Side-chain preferences of a nanobody modelled against an mRNA interferase

The target was an mRNA interferase from Hyphomicrobiales, with the sequence: MTTTTPAEKRFEPGEVYWVDLDPVVGSEQGGRRPVLILSDESLHRISGRILVCPITSNRQFWPTKVIIPPGCVVSGALLTDQARMLDRARARRYIGRLPDDLTVRVKHRIAAYMGIAPTLEPEAP

The starting binder was a nanobody (VHH), with the sequence: EVQLLESGGGEVQPGGSLRLSCAASGFTLSSHSMSWYRQAPGKQREWVSTIIPIGSTAYAESVKGRFTISRDNAKNTLYLQMSSLRAEDTAVYYCAANIDDPRTFEERIYWGQGTLVTVKP

Backbone model:
């Protein structure tokens, strides 16, 4: 299994991982958050970092969320306005893969924020 | 404690203009996604406009070209400049913030109390 050695670990766009968050002052327990990998190996190799889109369990509507369809490896919503770079070492456990069309939709939303693609979609029913 | 306080509503003639304000406290407004929503009598609350931390904006089709969302980071205040107002714009307007807790897996949406805009015939 290619994920058994850290030097050979590769991250692919569309994969979901549990990532460790920094411990908070006064708490010895770090939090965890599932994230969708957006970047490919070229970024990961050069920078040692991964570009991720956080996942929330809160499905309450908000214009920048992309709802994860039922039957996926994780439930909730993608926080497309919260995409960020993380140290690749923070990715602890592989959860699975989201559908490719969902990952593309997330990337398209982020591109729209930068003025590269059409604006945000109207409120989903 | 997170608080959002809208102001600037009132009565206006068709074709008129109003600027709504939303004073935020308990968080840094520019670090979070901020929206305006509205609710007309007897209708569901509908999205109007959003501004995200990097400054990009989006609008509902019904208000494009007439409404402008903006913020003043020094005043921690969100604005909605409304122009070319129509009768269908009559509604209570709500400021909303999506605030992510960096220490947990949770985020929460906070709402203001609303400010009434009435466009007279």
């Amino acid at each position: 299994m290619t994920t058994t050695t850290p030097a050979e670990k590769r991250f692919e766009p569309g994969e979901v991982y549990w990532v460790d968050l920094d411990p908070v002052v006064g708490s010895e327990q770090g939090g965890r958050r599932p994230v969708l990998i957006l970047s490919d190996e070229s970024l990961h190799r050069i920078s040692g970092r991964i570009l991720v889109c956080p996942i929330t369990s809160n499905r309450q509507f908000w214009p920048t969320k992309v709802i994860i369809p039922p039957g996926c490896v994780v439930s909730g919503a993608l926080l497309t306005d919260q995409a960020r770079m993380l140290d690749r070492a923070r990715a602890r456990r592989y959860i699975g893969r989201l559908p490719d069309d969902l990952t593309v939709r997330v990337k398209h939303r982020i591109a729209a924020y930068m003025g590269i693609a059409p604006t945000l979609e109207p409120e989903a029913p | 404690e997170v608080q959002l306080l809208e102001s600037g509503g009132g009565e206006v003639q068709p074709g008129g203009s109003l600027r709504l304000s939303c004073a935020a406290s308990g968080f840094t407004l520019s670090s979070h996604s901020m929206s305006w929503y509205r609710q007309a009598p007897g209708k569901q609350r509908e999205w109007v406009s959003t501004i995200i931390p990097i400054g990009s904006t989006a609008y509902a089709e019904s208000v494009k070209g007439r409404f402008t969302i903006s913020r003043d980071n020094a005043k921690n205040t969100l604005y909605l400049q409304m122009s070319s107002l129509r009768a269908e714009d009559t509604a209570v307007y709500y400021c909303a913030a999506n605030i992510d807790d960096p220490r947990t897996f949770e985020e929460r949406i906070y709402w203001g109390q609303g400010t009434l805009v009435t466009v007279k015939p």

In the starting model, target W62 lay against binder S33, S35, A96, N98 and I109, while the neighbouring target P63 met binder W47 and T50. CDR2 covered target Y113, and CDR3 extended over a mixed polar and nonpolar surface that included target R33, T56, S57, N58, K65 and L79. Residues are numbered sequentially along each chain, without an antibody numbering scheme. All structures and binding outcomes described here were computed, and none was measured.

The first mutant, A97D, was predicted to hurt binding severely relative to the starting design. Binder A97, at the base of CDR3, had only grazed target W62, but with aspartate there the complex could not be modelled reliably. A charge may have been poorly tolerated in a confined position.

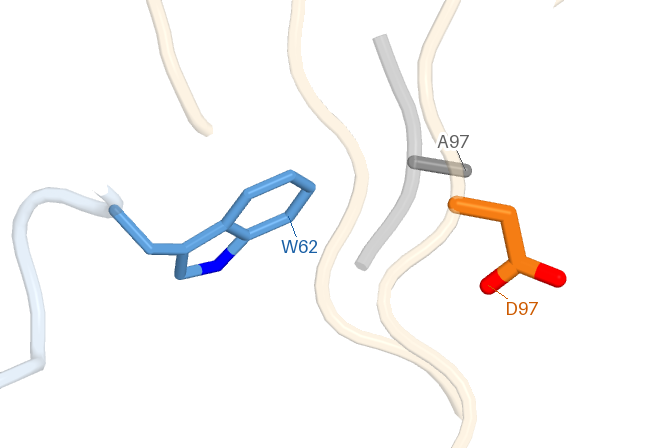
A97D beside target W62, with the old side chain in gray, the new one in orange and the target in blue. In every panel, a dashed line is a polar contact in that particular model; the text follows the consensus of the predictions, so the two can differ.

T50M gave a binder whose expected affinity was on par with the best design so far, still the starting sequence. In CDR2, methionine kept the threonine's contact with target P63 and also reached T64. The pose shifted, however, and gains such as a backbone hydrogen bond from binder P102 to target R84 came with losses, including the salt bridge between binder D100 and target R33. The change was not retained.

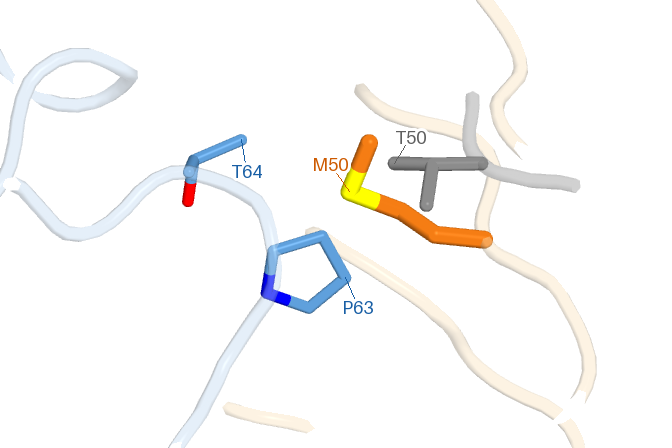
T50M with target P63 and T64.

Compared with the best design so far, N98R was computed to be weaker. The CDR3 asparagine had rested against target W62, and the mutant had no dependable placement. A long, charged arginine probably fitted poorly beside the indole ring.

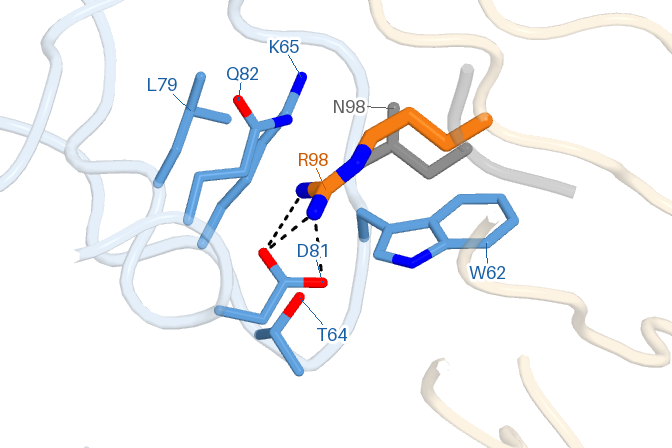
N98R with target W62, T64, K65, L79, D81 and Q82.

According to the structural model, A97M greatly decreased binding. As with aspartate, no trustworthy complex emerged. Since both a charged and a nonpolar replacement fared badly, size seemed the likelier constraint on binder position 97, despite its slight contact with target W62.

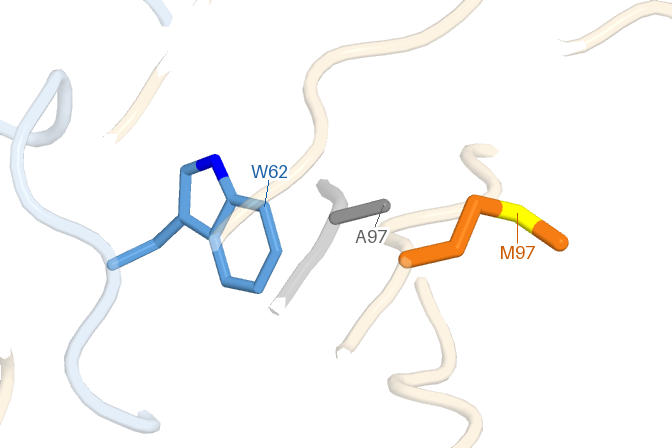
A97M beside target W62.

The double mutant S33Y/P102R was predicted to impair binding severely. Binder S33 in CDR1 had both touched and hydrogen-bonded to target W62, whereas binder P102 in CDR3 only brushed target L21. The mutant could not be placed with confidence. Crowding of W62 by tyrosine was a plausible cause, although the two changes were not separated.

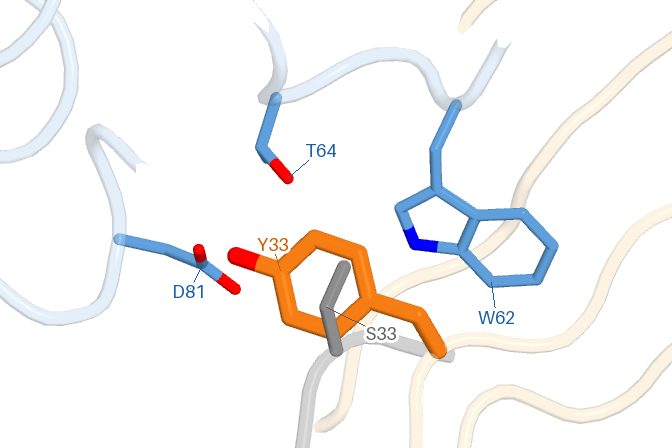
S33Y with target W62, T64 and D81.

With R103S, expected affinity stayed about level with the best design so far. The CDR3 arginine had leaned on target V24, while serine found no lasting partner. The backbone hydrogen bond from binder T104 to target R33 also disappeared, as did the contact of binder F105 with target T56. These interactions apparently contributed little, and the change was not adopted.

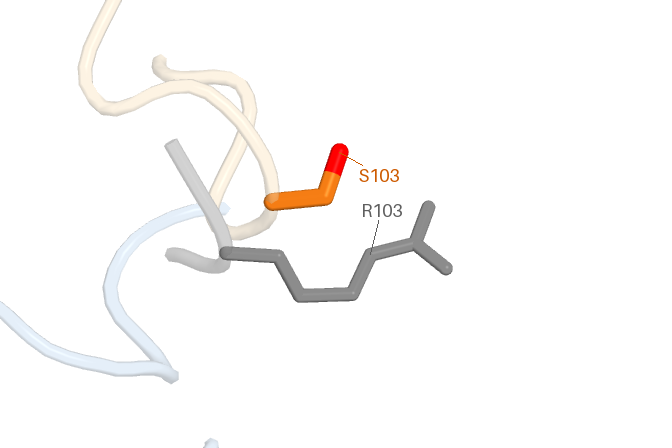
R103S, with the old binder laid onto the new pose.

Against the best design so far, A58F/A96W was computed to be far weaker. Binder A58 in CDR2 had made no consistent target contact, but A96 in CDR3 lay directly against target W62. With both enlarged, the binding mode became uncertain. Tryptophan may have occupied the space needed by the target's own ring, though the phenylalanine could also have contributed.

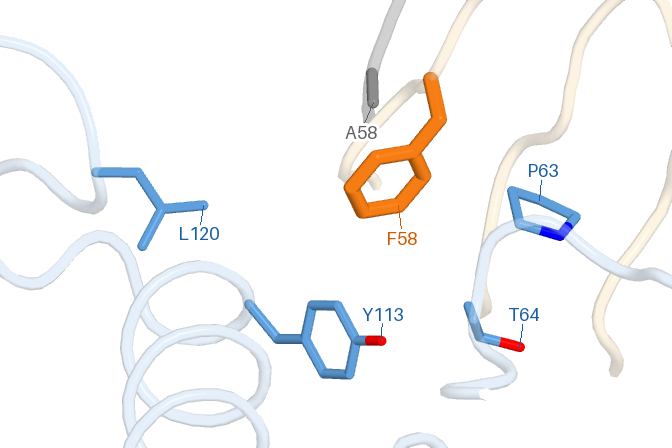
A58F with target P63, T64, Y113 and L120.

The model indicated that S33D/S35R sharply decreased binding, and it offered no reliable arrangement of the complex. Both CDR1 serines had lined the space around target W62. Their replacement introduced charge and bulk together, either of which could disfavour burial of an aromatic ring.

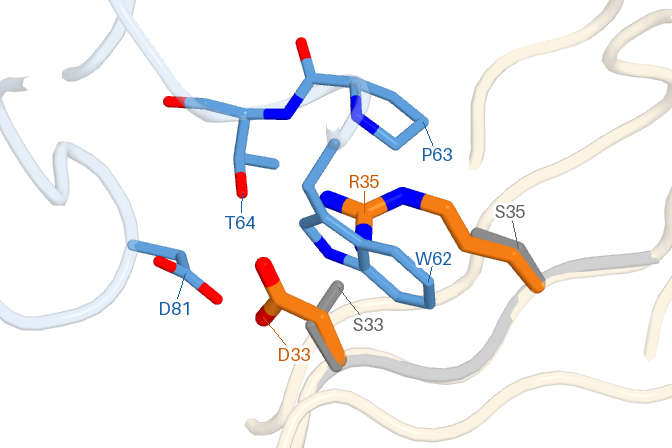
S33D/S35R laid onto the earlier design's pose, with target W62, P63, T64 and D81.

The next change, E107D, was predicted to help binding. Shorter by one methylene group, the CDR3 aspartate preserved the salt bridge to target K65 and the backbone hydrogen bond to target N58. It gave up the side-chain hydrogen bond to N58 and the contact with target L79, but formed a hydrogen bond to target T56. Nearby, binder D100 exchanged its salt bridge with target R33 for a hydrogen bond to Q82, and binder F105 moved from target P34 and T56 towards L21. The shorter acid may have seated the loop more comfortably, and this mutant became the best design so far.

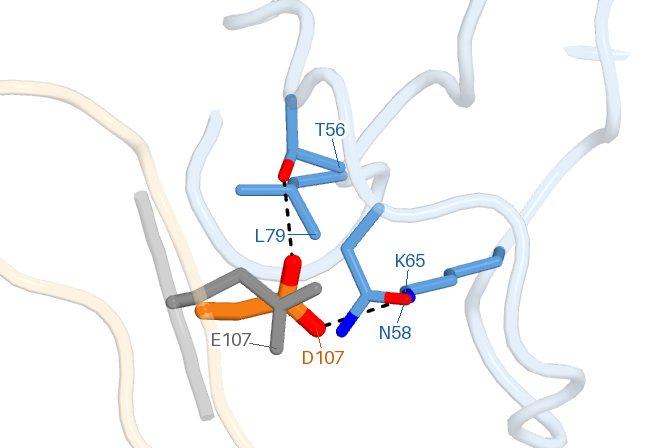
E107D with target T56, N58, K65 and L79.

On that background, S35Y/E106Q gave a binder expected to be much looser. Binder S35 had bordered target W62, and E106 in CDR3 had hydrogen-bonded to target T56 and S57. No convincing complex was obtained. The result resembled that of the earlier mutant with a large residue at position 35, but loss of the glutamate's charge could not be excluded as a cause.

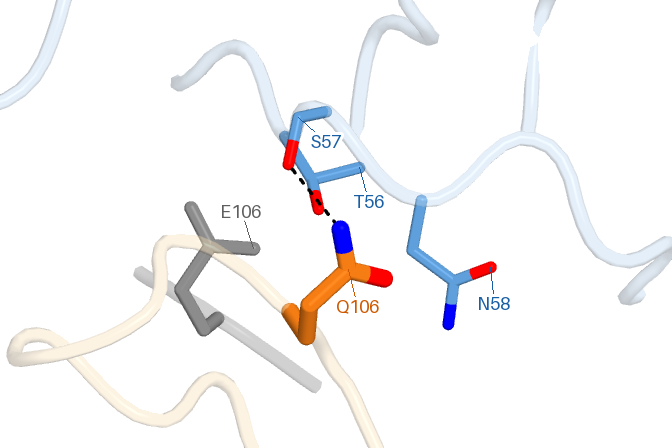
E106Q with target T56, S57 and N58.

F105W and the best design so far were roughly equivalent in predicted binding. The CDR3 phenylalanine had nestled among target L21, R33, V35 and P54. Tryptophan instead lay against target R33 and P34, hydrogen-bonded to the backbone of target R32, and used its own backbone to bond to target T56. Binder D100 lost its hold on target Q82, which the backbone of binder S31 now engaged. Gains and losses appeared to cancel, and phenylalanine was kept.

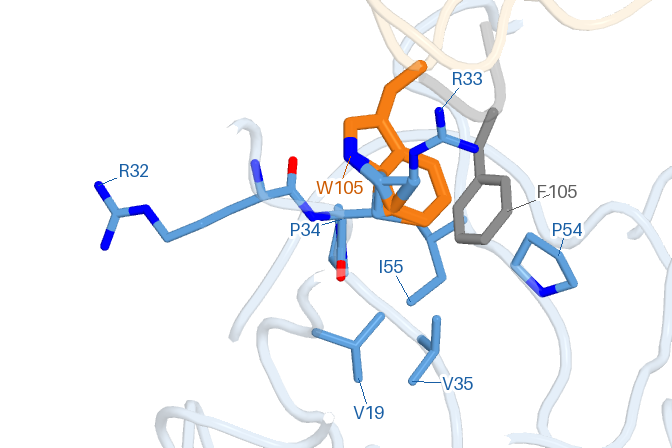
F105W with target V19, R32, R33, P34, V35, P54 and I55.

In the model, D100R/D107I greatly reduced binding. These CDR3 changes removed the acids that had engaged target Q82, T56 and K65, and left the nanobody without a well-defined placement. Isoleucine could not form a salt bridge, and arginine brought positive charge near target R84, so either change might have been responsible.

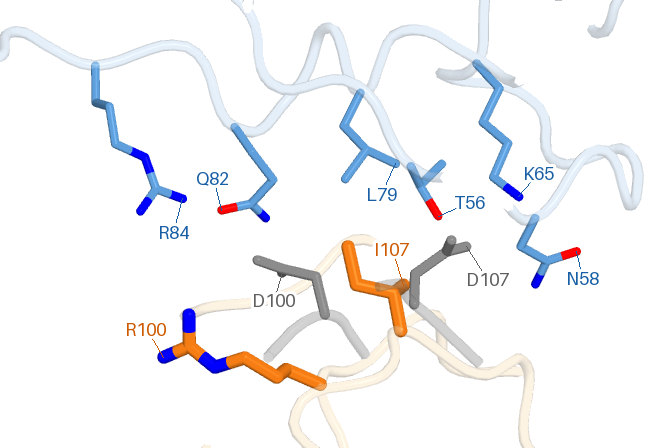
D100R/D107I laid onto the earlier design's pose, with target T56, N58, K65, L79, Q82 and R84.

The pair P53N/D100Y was predicted to aid binding. Binder D100 had contacted only target Q82, whereas tyrosine spread across target P54, L79, Q82 and R84. In CDR2, N53 remained at the fringe of the interface near target D81, much as proline had. Binder F105 also gained target V19, while binder T104 lost its backbone hydrogen bond to target R33. The contacts suggested better coverage of a partly nonpolar patch, but neither change was tested alone, and both were carried forward.

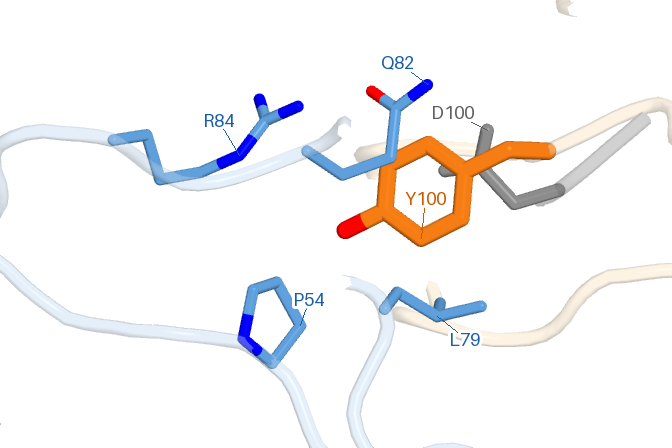
D100Y with target P54, L79, Q82 and R84.

I52V yielded an expected affinity close to that of the best design so far. The smaller CDR2 side chain still met target Y113, and binder N53 gained a hydrogen bond to the backbone of target D81. The extra carbon of isoleucine thus seemed dispensable, but its removal offered no clear advantage and I52 stayed.

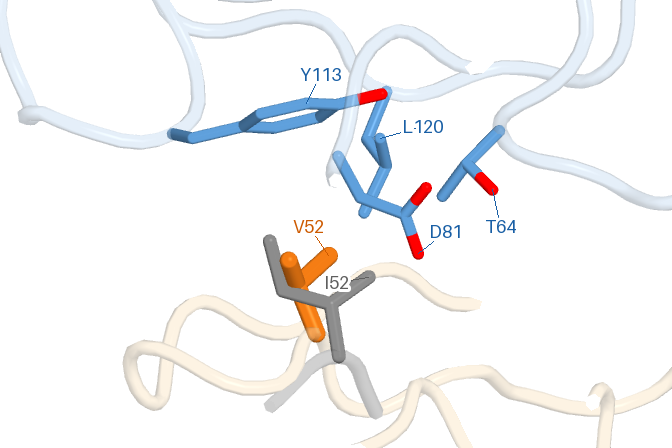
I52V with target T64, D81, Y113 and L120.

Relative to the best design so far, D107S was computed to be far weaker. Serine retained the backbone hydrogen bond to target N58 but lost the salt bridge to target K65, the hydrogen bond to target T56 and the close fit against T56 and N58. Binder E106 also drew away from target S57. This single change implied that the carboxylate at position 107 was an important anchor for which a hydroxyl could not substitute.

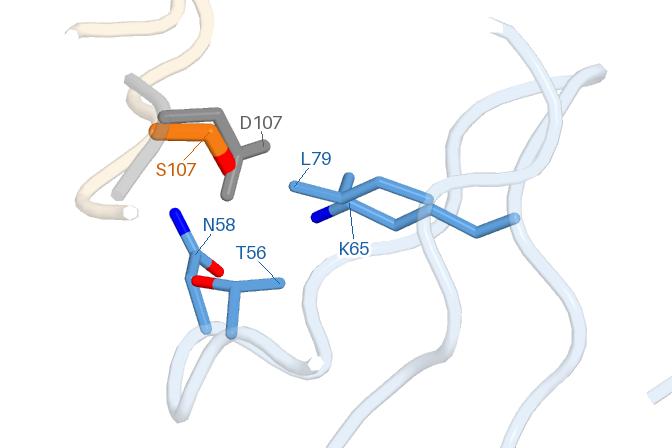
D107S with target T56, N58, K65 and L79.

According to the structural model, Y100M increased binding. Methionine maintained the contacts with target P54, L79 and Q82 while releasing target R84. Binder F105 took up R84 in place of target V19, and binder T104 recovered its backbone hydrogen bond to target R33. A flexible nonpolar chain may have filled the patch with less disturbance to CDR3 than a rigid ring. The change was carried forward.

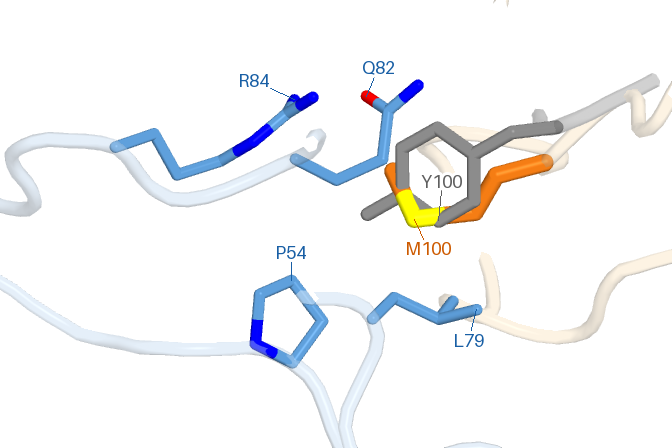
Y100M with target P54, L79, Q82 and R84.

A96Y, in turn, was predicted to harm binding severely. Replacing the binder's methyl group beside target W62 with a phenolic ring left no credible model of the complex. Here enlargement of position 96 was sufficient on its own, supporting a steric reading of the earlier mutant that contained A96W.

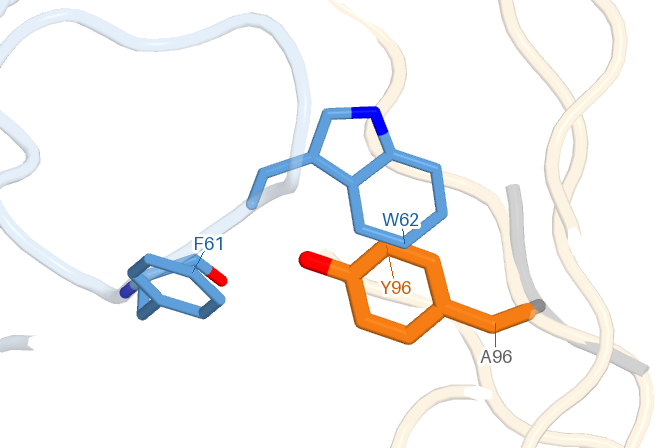
A96Y laid onto the earlier design's pose, with target F61 and W62.

E106T produced a binder expected to be looser than the best design so far. The CDR3 glutamate had formed a salt bridge with target R33 and hydrogen bonds with target T56 and S57, including the S57 backbone. Threonine made only glancing contact with R33 and T56, presumably lacking both the reach and the charge to link these residues. Glutamate was retained.

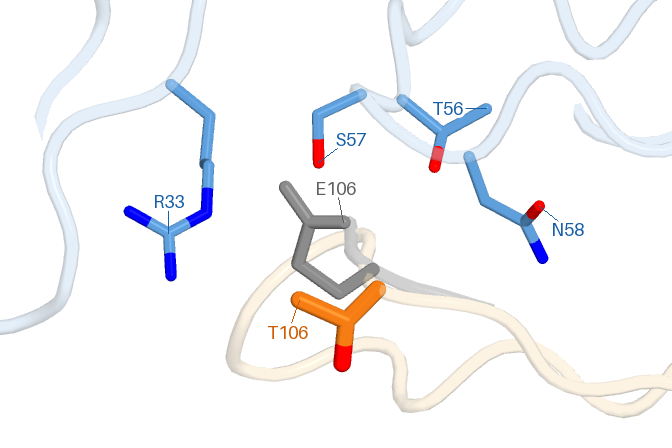
E106T with target R33, T56, S57 and N58.

The best design overall carried P53N/D100M/E107D, had a confidently modelled interface and was predicted to bind far better than the start. Its sequence was: EVQLLESGGGEVQPGGSLRLSCAASGFTLSSHSMSWYRQAPGKQREWVSTIINIGSTAYAESVKGRFTISRDNAKNTLYLQMSSLRAEDTAVYYCAANIMDPRTFEDRIYWGQGTLVTVKP

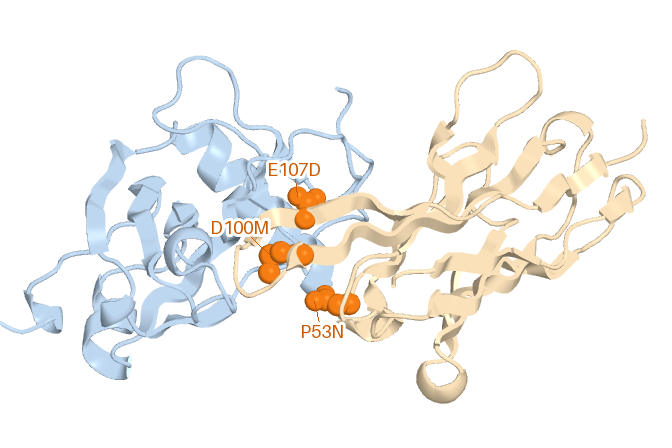
The whole final complex, with the target in pale blue, the binder in pale orange and the side chains of P53N/D100M/E107D as orange spheres.

Taken together, the predictions favoured a binder that left room for target W62. Binder S33, S35, A96, A97 and N98 provided compact surroundings for this ring, and every mutant that added bulk or charge among them fared worse, although positions 33 and 35 were changed only in pairs. Alongside them, binder W47 and T50 supported target P63, and CDR2 covered target Y113, with either isoleucine or valine serving at position 52.

Along CDR3, the predictions favoured aspartate at binder position 107, facing target K65 and T56, over glutamate and especially over serine. They preferred the long, acidic glutamate to threonine at position 106, between target R33, T56 and S57. Position 100 was best served by methionine against target P54 and L79, in a design that also carried N53, while position 105 accepted either phenylalanine or tryptophan and position 103 tolerated serine. The changes to avoid, on this computed evidence, were those that crowded target W62 or removed the binder's acids at positions 106 and 107.